Changes to a minibinder for a bacterial polymerase beta nucleotidyltransferase domain-containing protein

Target sequence: MERFLRERIVETLRARLPGLLSIYAFGSRIAGTEGPGSDLDLAVLVEGYADPWELFDLAGVLADLAGIPVDLLDLRAASTVMQYQVLTRSQCWWARDLRARLFEAAVLSEKTALDEARAGLLADIERRGMVYGR

Starting binder sequence: GYRERLRELAERVREAMAELERIAPGQAHSLMQALEALLYMIERYLEADARGETAFGMTGEEFLDLAESLGDAIFERYEAFLARHRARERARRQ

Folding the sequences together gives this model.
Amino acid sequence: MERFLRERIVETLRARLPGLLSIYAFGSRIAGTEGPGSDLDLAVLVEGYADPWELFDLAGVLADLAGIPVDLLDLRAASTVMQYQVLTRSQCWWARDLRARLFEAAVLSEKTALDEARAGLLADIERRGMVYGR
Amino acid sequence: GYRERLRELAERVREAMAELERIAPGQAHSLMQALEALLYMIERYLEADARGETAFGMTGEEFLDLAESLGDAIFERYEAFLARHRARERARRQ
């Protein structure tokens, strides 16, 4: 990924997402397994939850900017499994302050507890409801 | 009327969501989230409408206009995603 493109993506996200705490790039392009037409996978962490309409619009804006498809994920709204996968298999392109690190620590700590209790299924069901029907 | 058109739009959204889960599970997150949000809004509107009420501060015609506008934007990107998927399938068969 070109350094200029990464910087422009970060600037765009910072300008458009109020309360942005961190940006992560993950998926095939970060793992080095991408083919032609592979998406650029990005996750953002904001205070609270991101507006799904703003994320939808931003994915289109970033795709125009990058010249490749972009998929943009609200990390806090994602399942516990997806949060863990992103945080352990990503590059952090930007973070505002320690709140991003606290979220990361909480996700990693919860993964250990969930392996014992299997509460993640119920949390995923409730989180999906929260994203669409608070 | 607007009620029937909202039901038709909801069905199109459900079909798109099912297709995305089938062909690209765990991908297209922003598109899937937008589809889910639109479906939720339509269902909330129709529930209120069944009680003789409005939702979101809109009449049925106002809400239909909004829902169709959002749907147009979402389905444009959905069709682009399908086109990319089909192109990848063709490349794999060569």

Every structure and outcome described here was computed by a model, and none was measured in a laboratory.

1. Q27N+M41S was predicted to bind more weakly than the starting design. Binder M41, in helix 2, had packed against target W53, while Q27, in the preceding loop, only grazed target D71. The mutant could not be placed with confidence. A small, polar serine probably covered the tryptophan less well than methionine, although either change could have been responsible. The starting design remained the running best.

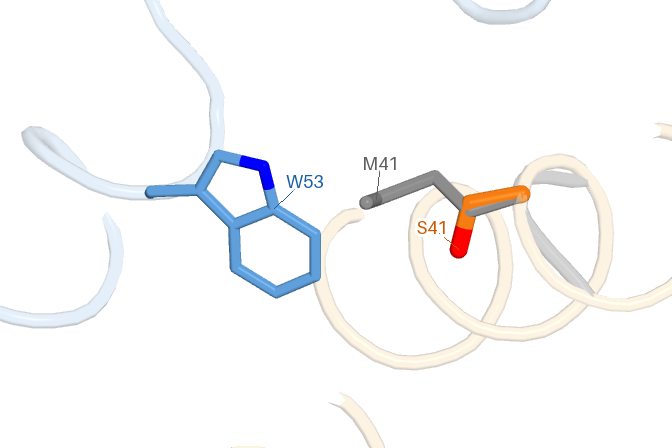
M41S near target W53, laid onto the earlier design's pose, with the old side chain gray, the new one orange and target residues blue. These views use one predicted model apiece and draw its polar contacts as dashes; only those that persist from model to model count as bonds in the text.

2. With A34S+A37V, the modelled interface deteriorated. Both alanines sat in helix 2, A34 against target F56 and A37 against target P52 and W53. Serine brought a hydroxyl to a nonpolar contact, and valine added a branched side chain that suits helices less well. Either could have disturbed a close fit, but no reliable pose emerged to show how. Neither was kept.

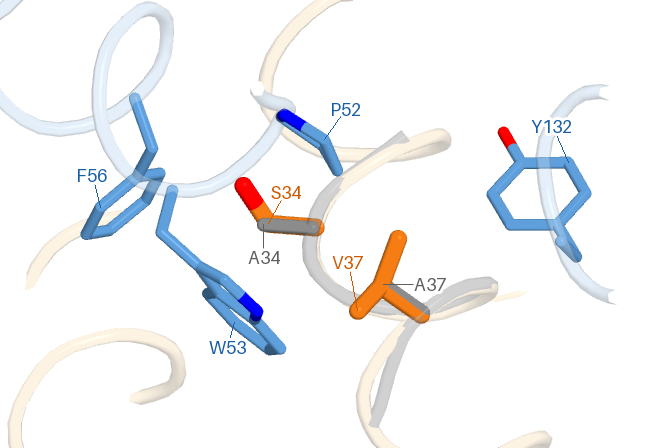
A34S+A37V laid onto the earlier pose, with target P52, W53, F56 and Y132.

3. R77V+R84V was less likely to bind, by the model, and was dropped. In helix 3, R77 had lain against target F56 and hydrogen-bonded to its backbone, while R84 formed a salt bridge with target D39 and rested on P69. Arginine offers both a long stem for packing and a charged tip. Valine has neither the reach nor the charge, which may explain why the mutant had no dependable placement.

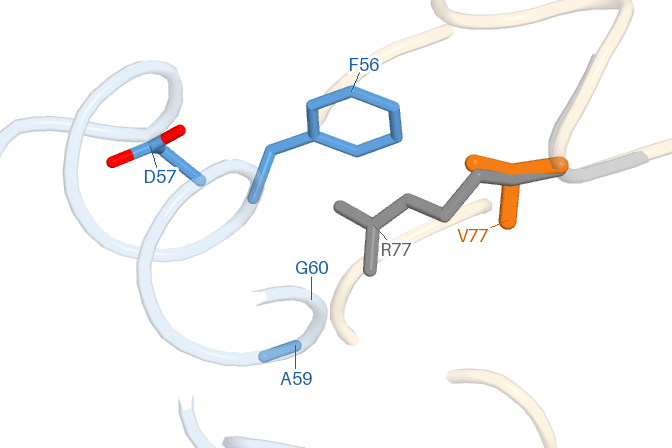
R77V laid onto the earlier pose, with target F56, D57, A59 and G60.

4. A73P improved the modelled interface and became the running best. This helix 3 position made only glancing contact with target F56, both before and after, so the contacts did not explain the gain. Proline restricts the backbone and often bends a helix, and it may have adjusted how neighbouring residues met the target.

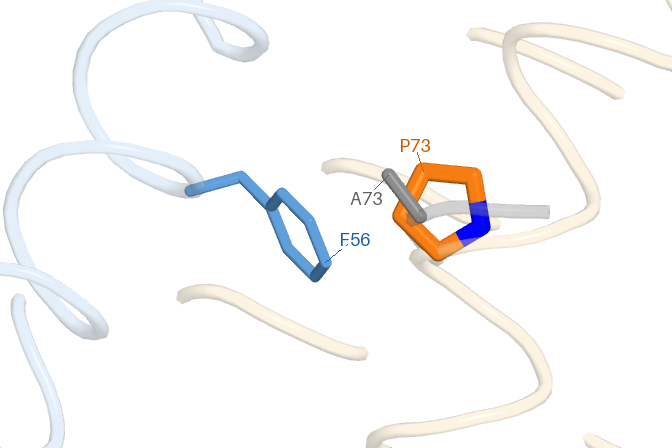
A73P beside target F56.

5. A28V was predicted to bind more weakly than the running best, so alanine stayed. A28, in the loop before helix 2, had made a backbone hydrogen bond to D71 on a target strand. The mutant's position on the target was uncertain. Even a backbone contact can depend on the side chain, and a bulkier, more restrictive residue may have kept the loop from settling against D71.

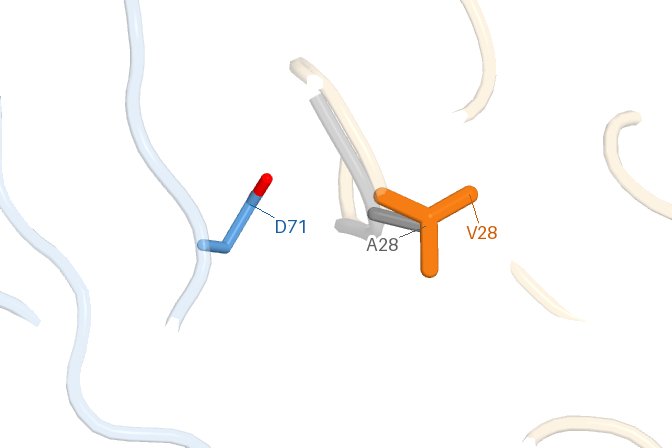
A28V near target D71.

6. Q33G was predicted to bind much more tightly. The glutamine, in helix 2, had brushed target P52, L55, L72, L73, D74 and A77 without forming a firm interaction, and glycine kept only a light touch on P52. A side chain that is near many residues but engages none can be an obstruction, so removing it plausibly let the helix seat better. The new running best carried A73P+Q33G.

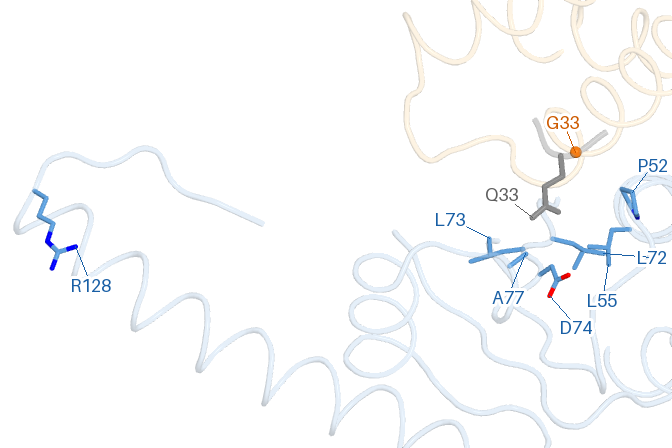
Q33G with target P52, L55, L72, L73, D74, A77 and R128.

7. Q27D made binding less likely, by the model. The neutral loop glutamine had been at the edge of contact with target D71. Aspartate put a negative charge close to target D39, D41 and D71, and repulsion from this acidic cluster was the likely cost. The running best kept Q27.

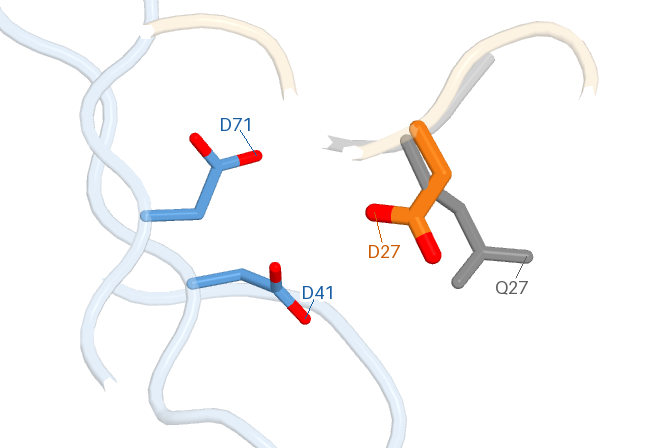
Q27D near target D41 and D71.

8. The modelled interface deteriorated sharply with A28P+R77M, and both changes were discarded. Binder A28 had hydrogen-bonded through its backbone to target D71, and R77 had packed on target F56 while bonding to its backbone. Proline could have distorted the loop, and methionine could pack but could not supply arginine's hydrogen bond. The model found no convincing pose, and this mutant alone could not separate the two effects.

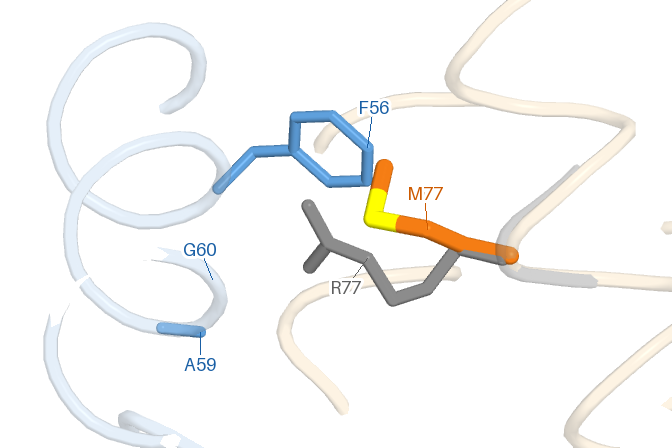
R77M laid onto the earlier pose, with target F56, A59 and G60.

9. L31Y+A37G was far less likely to bind, by the model. In helix 2, L31 had only skimmed target F56, whereas A37 packed against target P52 and W53. Glycine removed that packing methyl group and may have loosened the helix, while tyrosine may have been too large for its place. With no trustworthy pose, both explanations stayed tentative. The running best was unchanged.

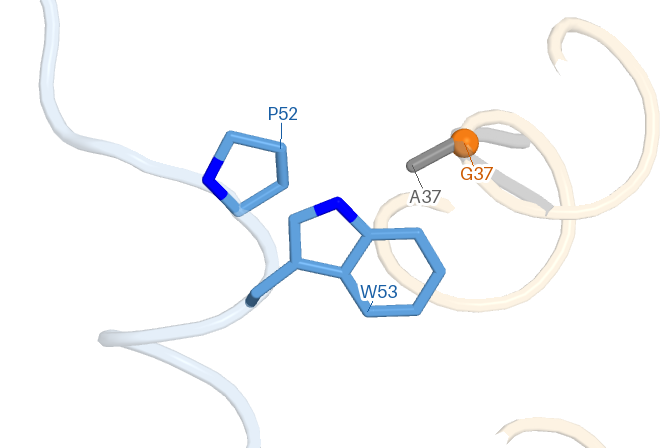
A37G laid onto the earlier pose, with target P52 and W53.

10. L38F was predicted to bind much more weakly. Leucine at this helix 2 position had lightly touched target W53. Phenylalanine packed against that tryptophan, but binder L70, in helix 3, lost its own packing there. The larger ring seems to have disrupted an arrangement shared by the two helices, showing how a new contact can come at a net cost. Leucine was retained.

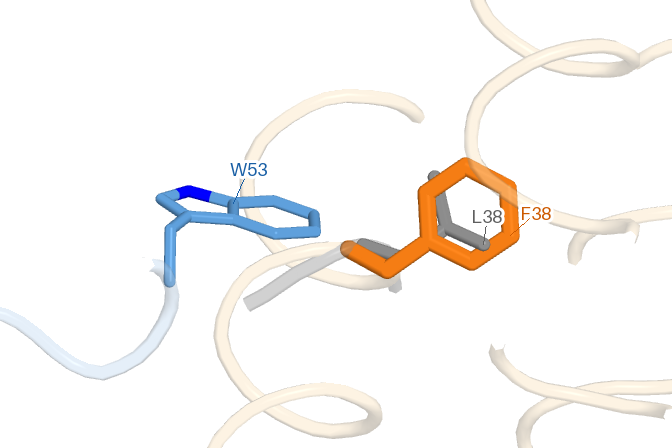
L38F beside target W53.

11. G26I caused a large deterioration in the modelled interface and was not kept. G26 lay in the loop before helix 2, just within reach of target M82. Isoleucine might seem a natural partner for methionine, yet the mutant could not be positioned reliably. Glycine fits tight spaces and allows backbone angles that isoleucine resists, and the loop may have needed either property.

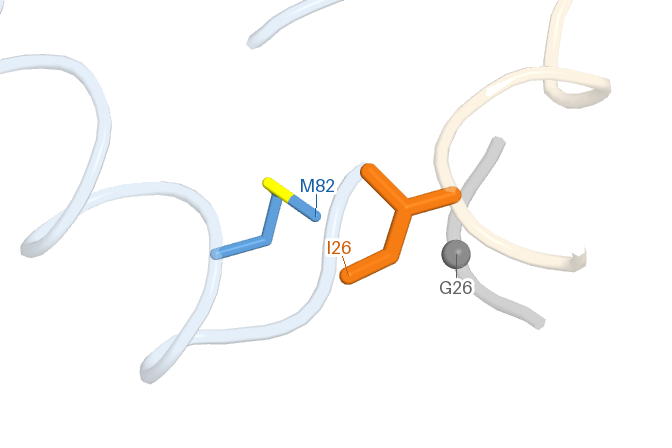
G26I laid onto the earlier pose, with target M82.

12. For A37S+M41Q, the prediction was weaker binding. In helix 2, A37 had packed on target P52 and W53, and M41 on W53. Serine kept the W53 packing and added a hydrogen bond to it, but no longer packed on P52, while glutamine made no lasting target contact. The new bond apparently did not repay the lost nonpolar contacts, so the running best stood.

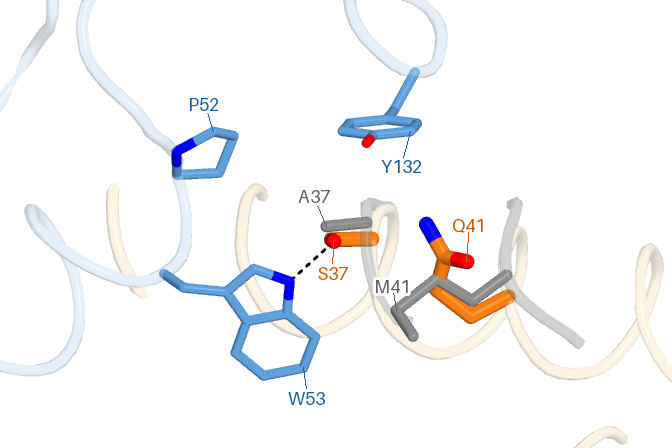
A37S+M41Q with target P52, W53 and Y132.

13. F56Y+I74V was predicted to bind more tightly. Binder residue 56, in a loop, had no steady target contact as phenylalanine or tyrosine. In helix 3, V74 packed against the target's W53 and F56 just as I74 had, and binder A34 gained packing on W53. The shorter valine may have let helix 2 move closer, although an indirect effect of the tyrosine could not be excluded. Both changes joined A73P+Q33G in the running best.

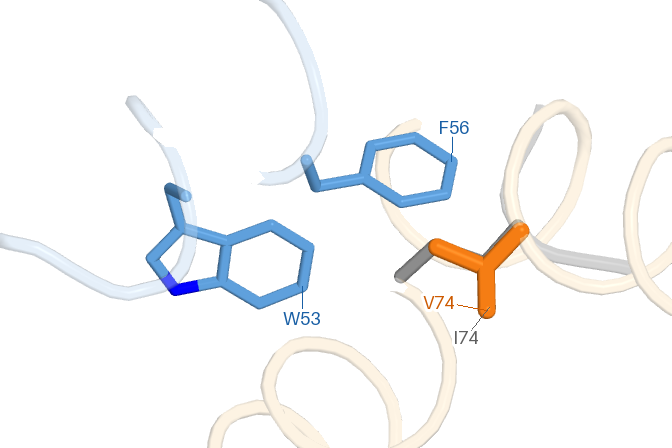
I74V with target W53 and F56.

14. E15R left predicted binding about the same. Neither glutamate nor arginine at this helix 1 position made a stable contact with the target, which probably explains why even a charge reversal mattered so little. The running best kept E15.

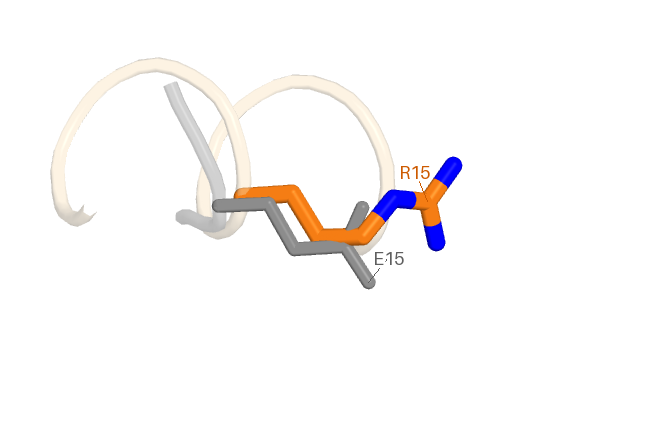
E15R, with no target residue close enough to be drawn.

15. With G1S, the modelled interface was essentially unchanged. The binder's first residue had no persistent target contact in either form, so the added hydroxyl had no evident partner there. The change was not carried forward.

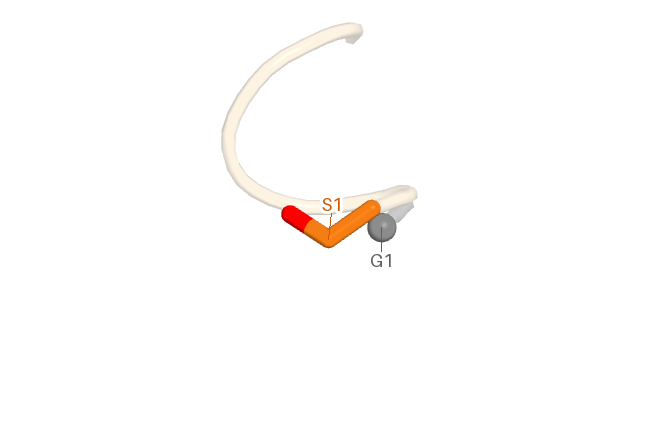
G1S, with no target residue near enough to appear.

16. A28P was far less likely to bind, by the model, and was set aside. The loop alanine had made its backbone hydrogen bond to target D71, and the proline mutant had no well-defined pose. This showed that proline was damaging without the R77M of mutant 8. Together with A28V, it suggested that the loop needed a small residue that left its backbone free to meet D71.

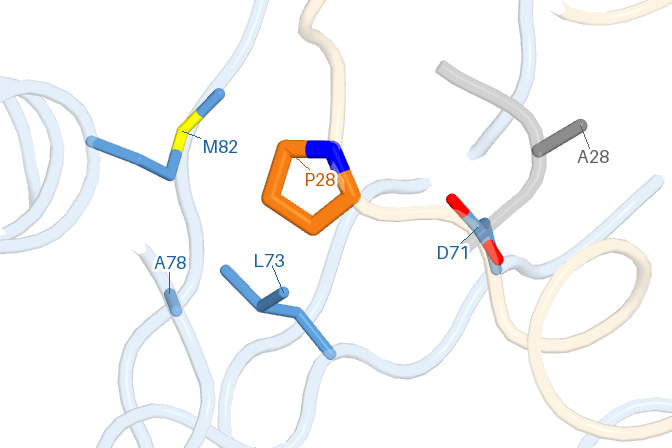
A28P laid onto the earlier pose, with target D71, L73, A78 and M82.

17. P73Y+R84A was predicted to bind much more weakly. In helix 3, where proline had grazed target F56, tyrosine packed against it and hydrogen-bonded to target D57. Binder L31 also gained packing on target F56. However, A84 lost arginine's salt bridge to target D39 and its packing on P69, and binder S30 stopped packing on target L72. The losses apparently outweighed the gains, though the share due to each change was unknown. Neither was adopted.

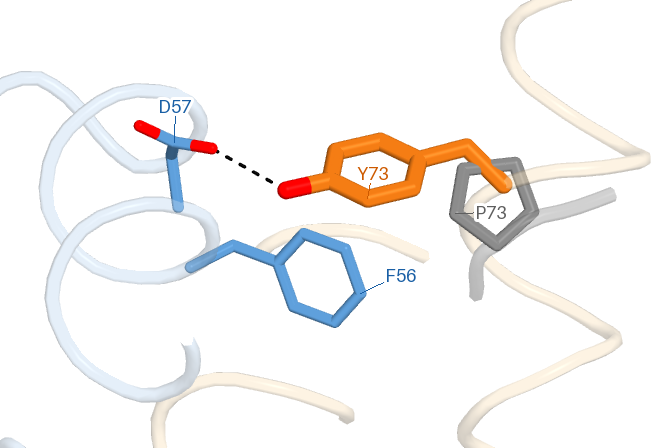
P73Y with target F56 and D57.

18. The modelled interface deteriorated with R88L. Late in helix 3, arginine had lightly touched the target loop residues P36 and G37, and leucine touched only P36. Such faint contacts explained little, although a positive charge may have helped near this acidic part of the target. The running best kept R88.

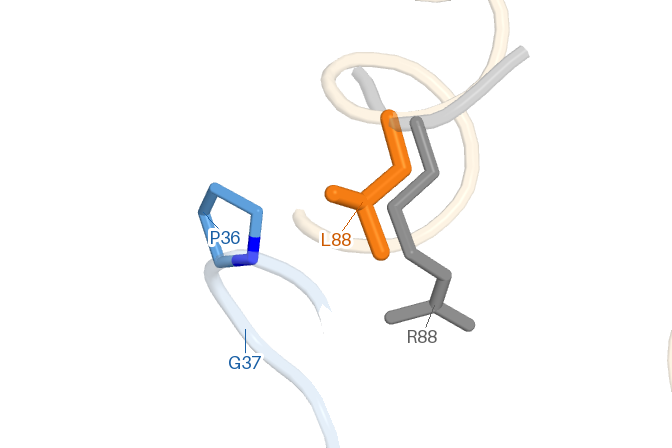
R88L near target P36 and G37.

The overall best was mutant 13, which carried Q33G+F56Y+A73P+I74V. It had a confidently modelled interface and was predicted to bind much more tightly than the starting design.

Final binder sequence: GYRERLRELAERVREAMAELERIAPGQAHSLMGALEALLYMIERYLEADARGETAYGMTGEEFLDLAESLGDPVFERYEAFLARHRARERARRQ

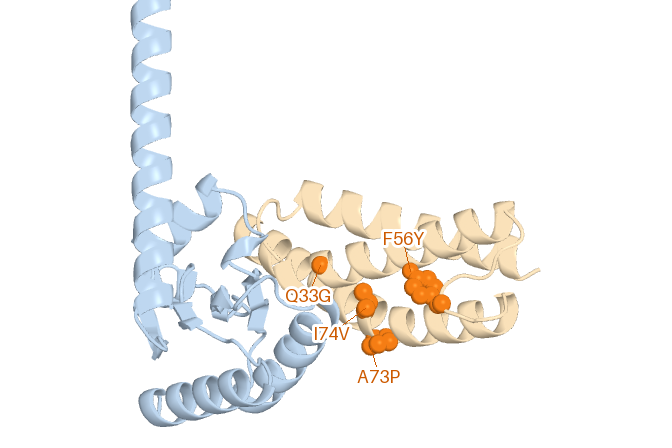
The whole final complex, with the target pale blue, the binder pale orange and side chains that differ from the start as orange spheres.

The predictions favored a close, nonpolar fit around target W53 and F56. Binder A34, A37, L38, M41, L70 and V74 all packed on W53, with A34 and V74 also meeting target F56 and A37 meeting P52. Small side chains at 34 and 37 and medium-sized aliphatic ones at the other positions suited this surface. Paired changes that introduced polar residues here fared worse, as did the bulkier L38F. Glycine at binder position 33 gave the largest predicted gain, probably by making room, and proline was preferred to alanine at 73.

Along the target strand, the model favored an undisturbed binder segment from 26 to 30. A28, H29 and S30 made backbone hydrogen bonds to target D71, H29 packed on L73, and S30 packed on L55 and L72 while adding hydrogen bonds to D71 and the L72 backbone. Long, positively charged side chains completed the interface, with binder R77 at target F56 and R84 at target D39 and P69, although these two were only ever replaced alongside other changes. By these predictions, a binder for this target should keep those arginines and R88, and avoid bulk at 26, valine or proline at 28, and a negative charge at 27 beside the target's aspartates.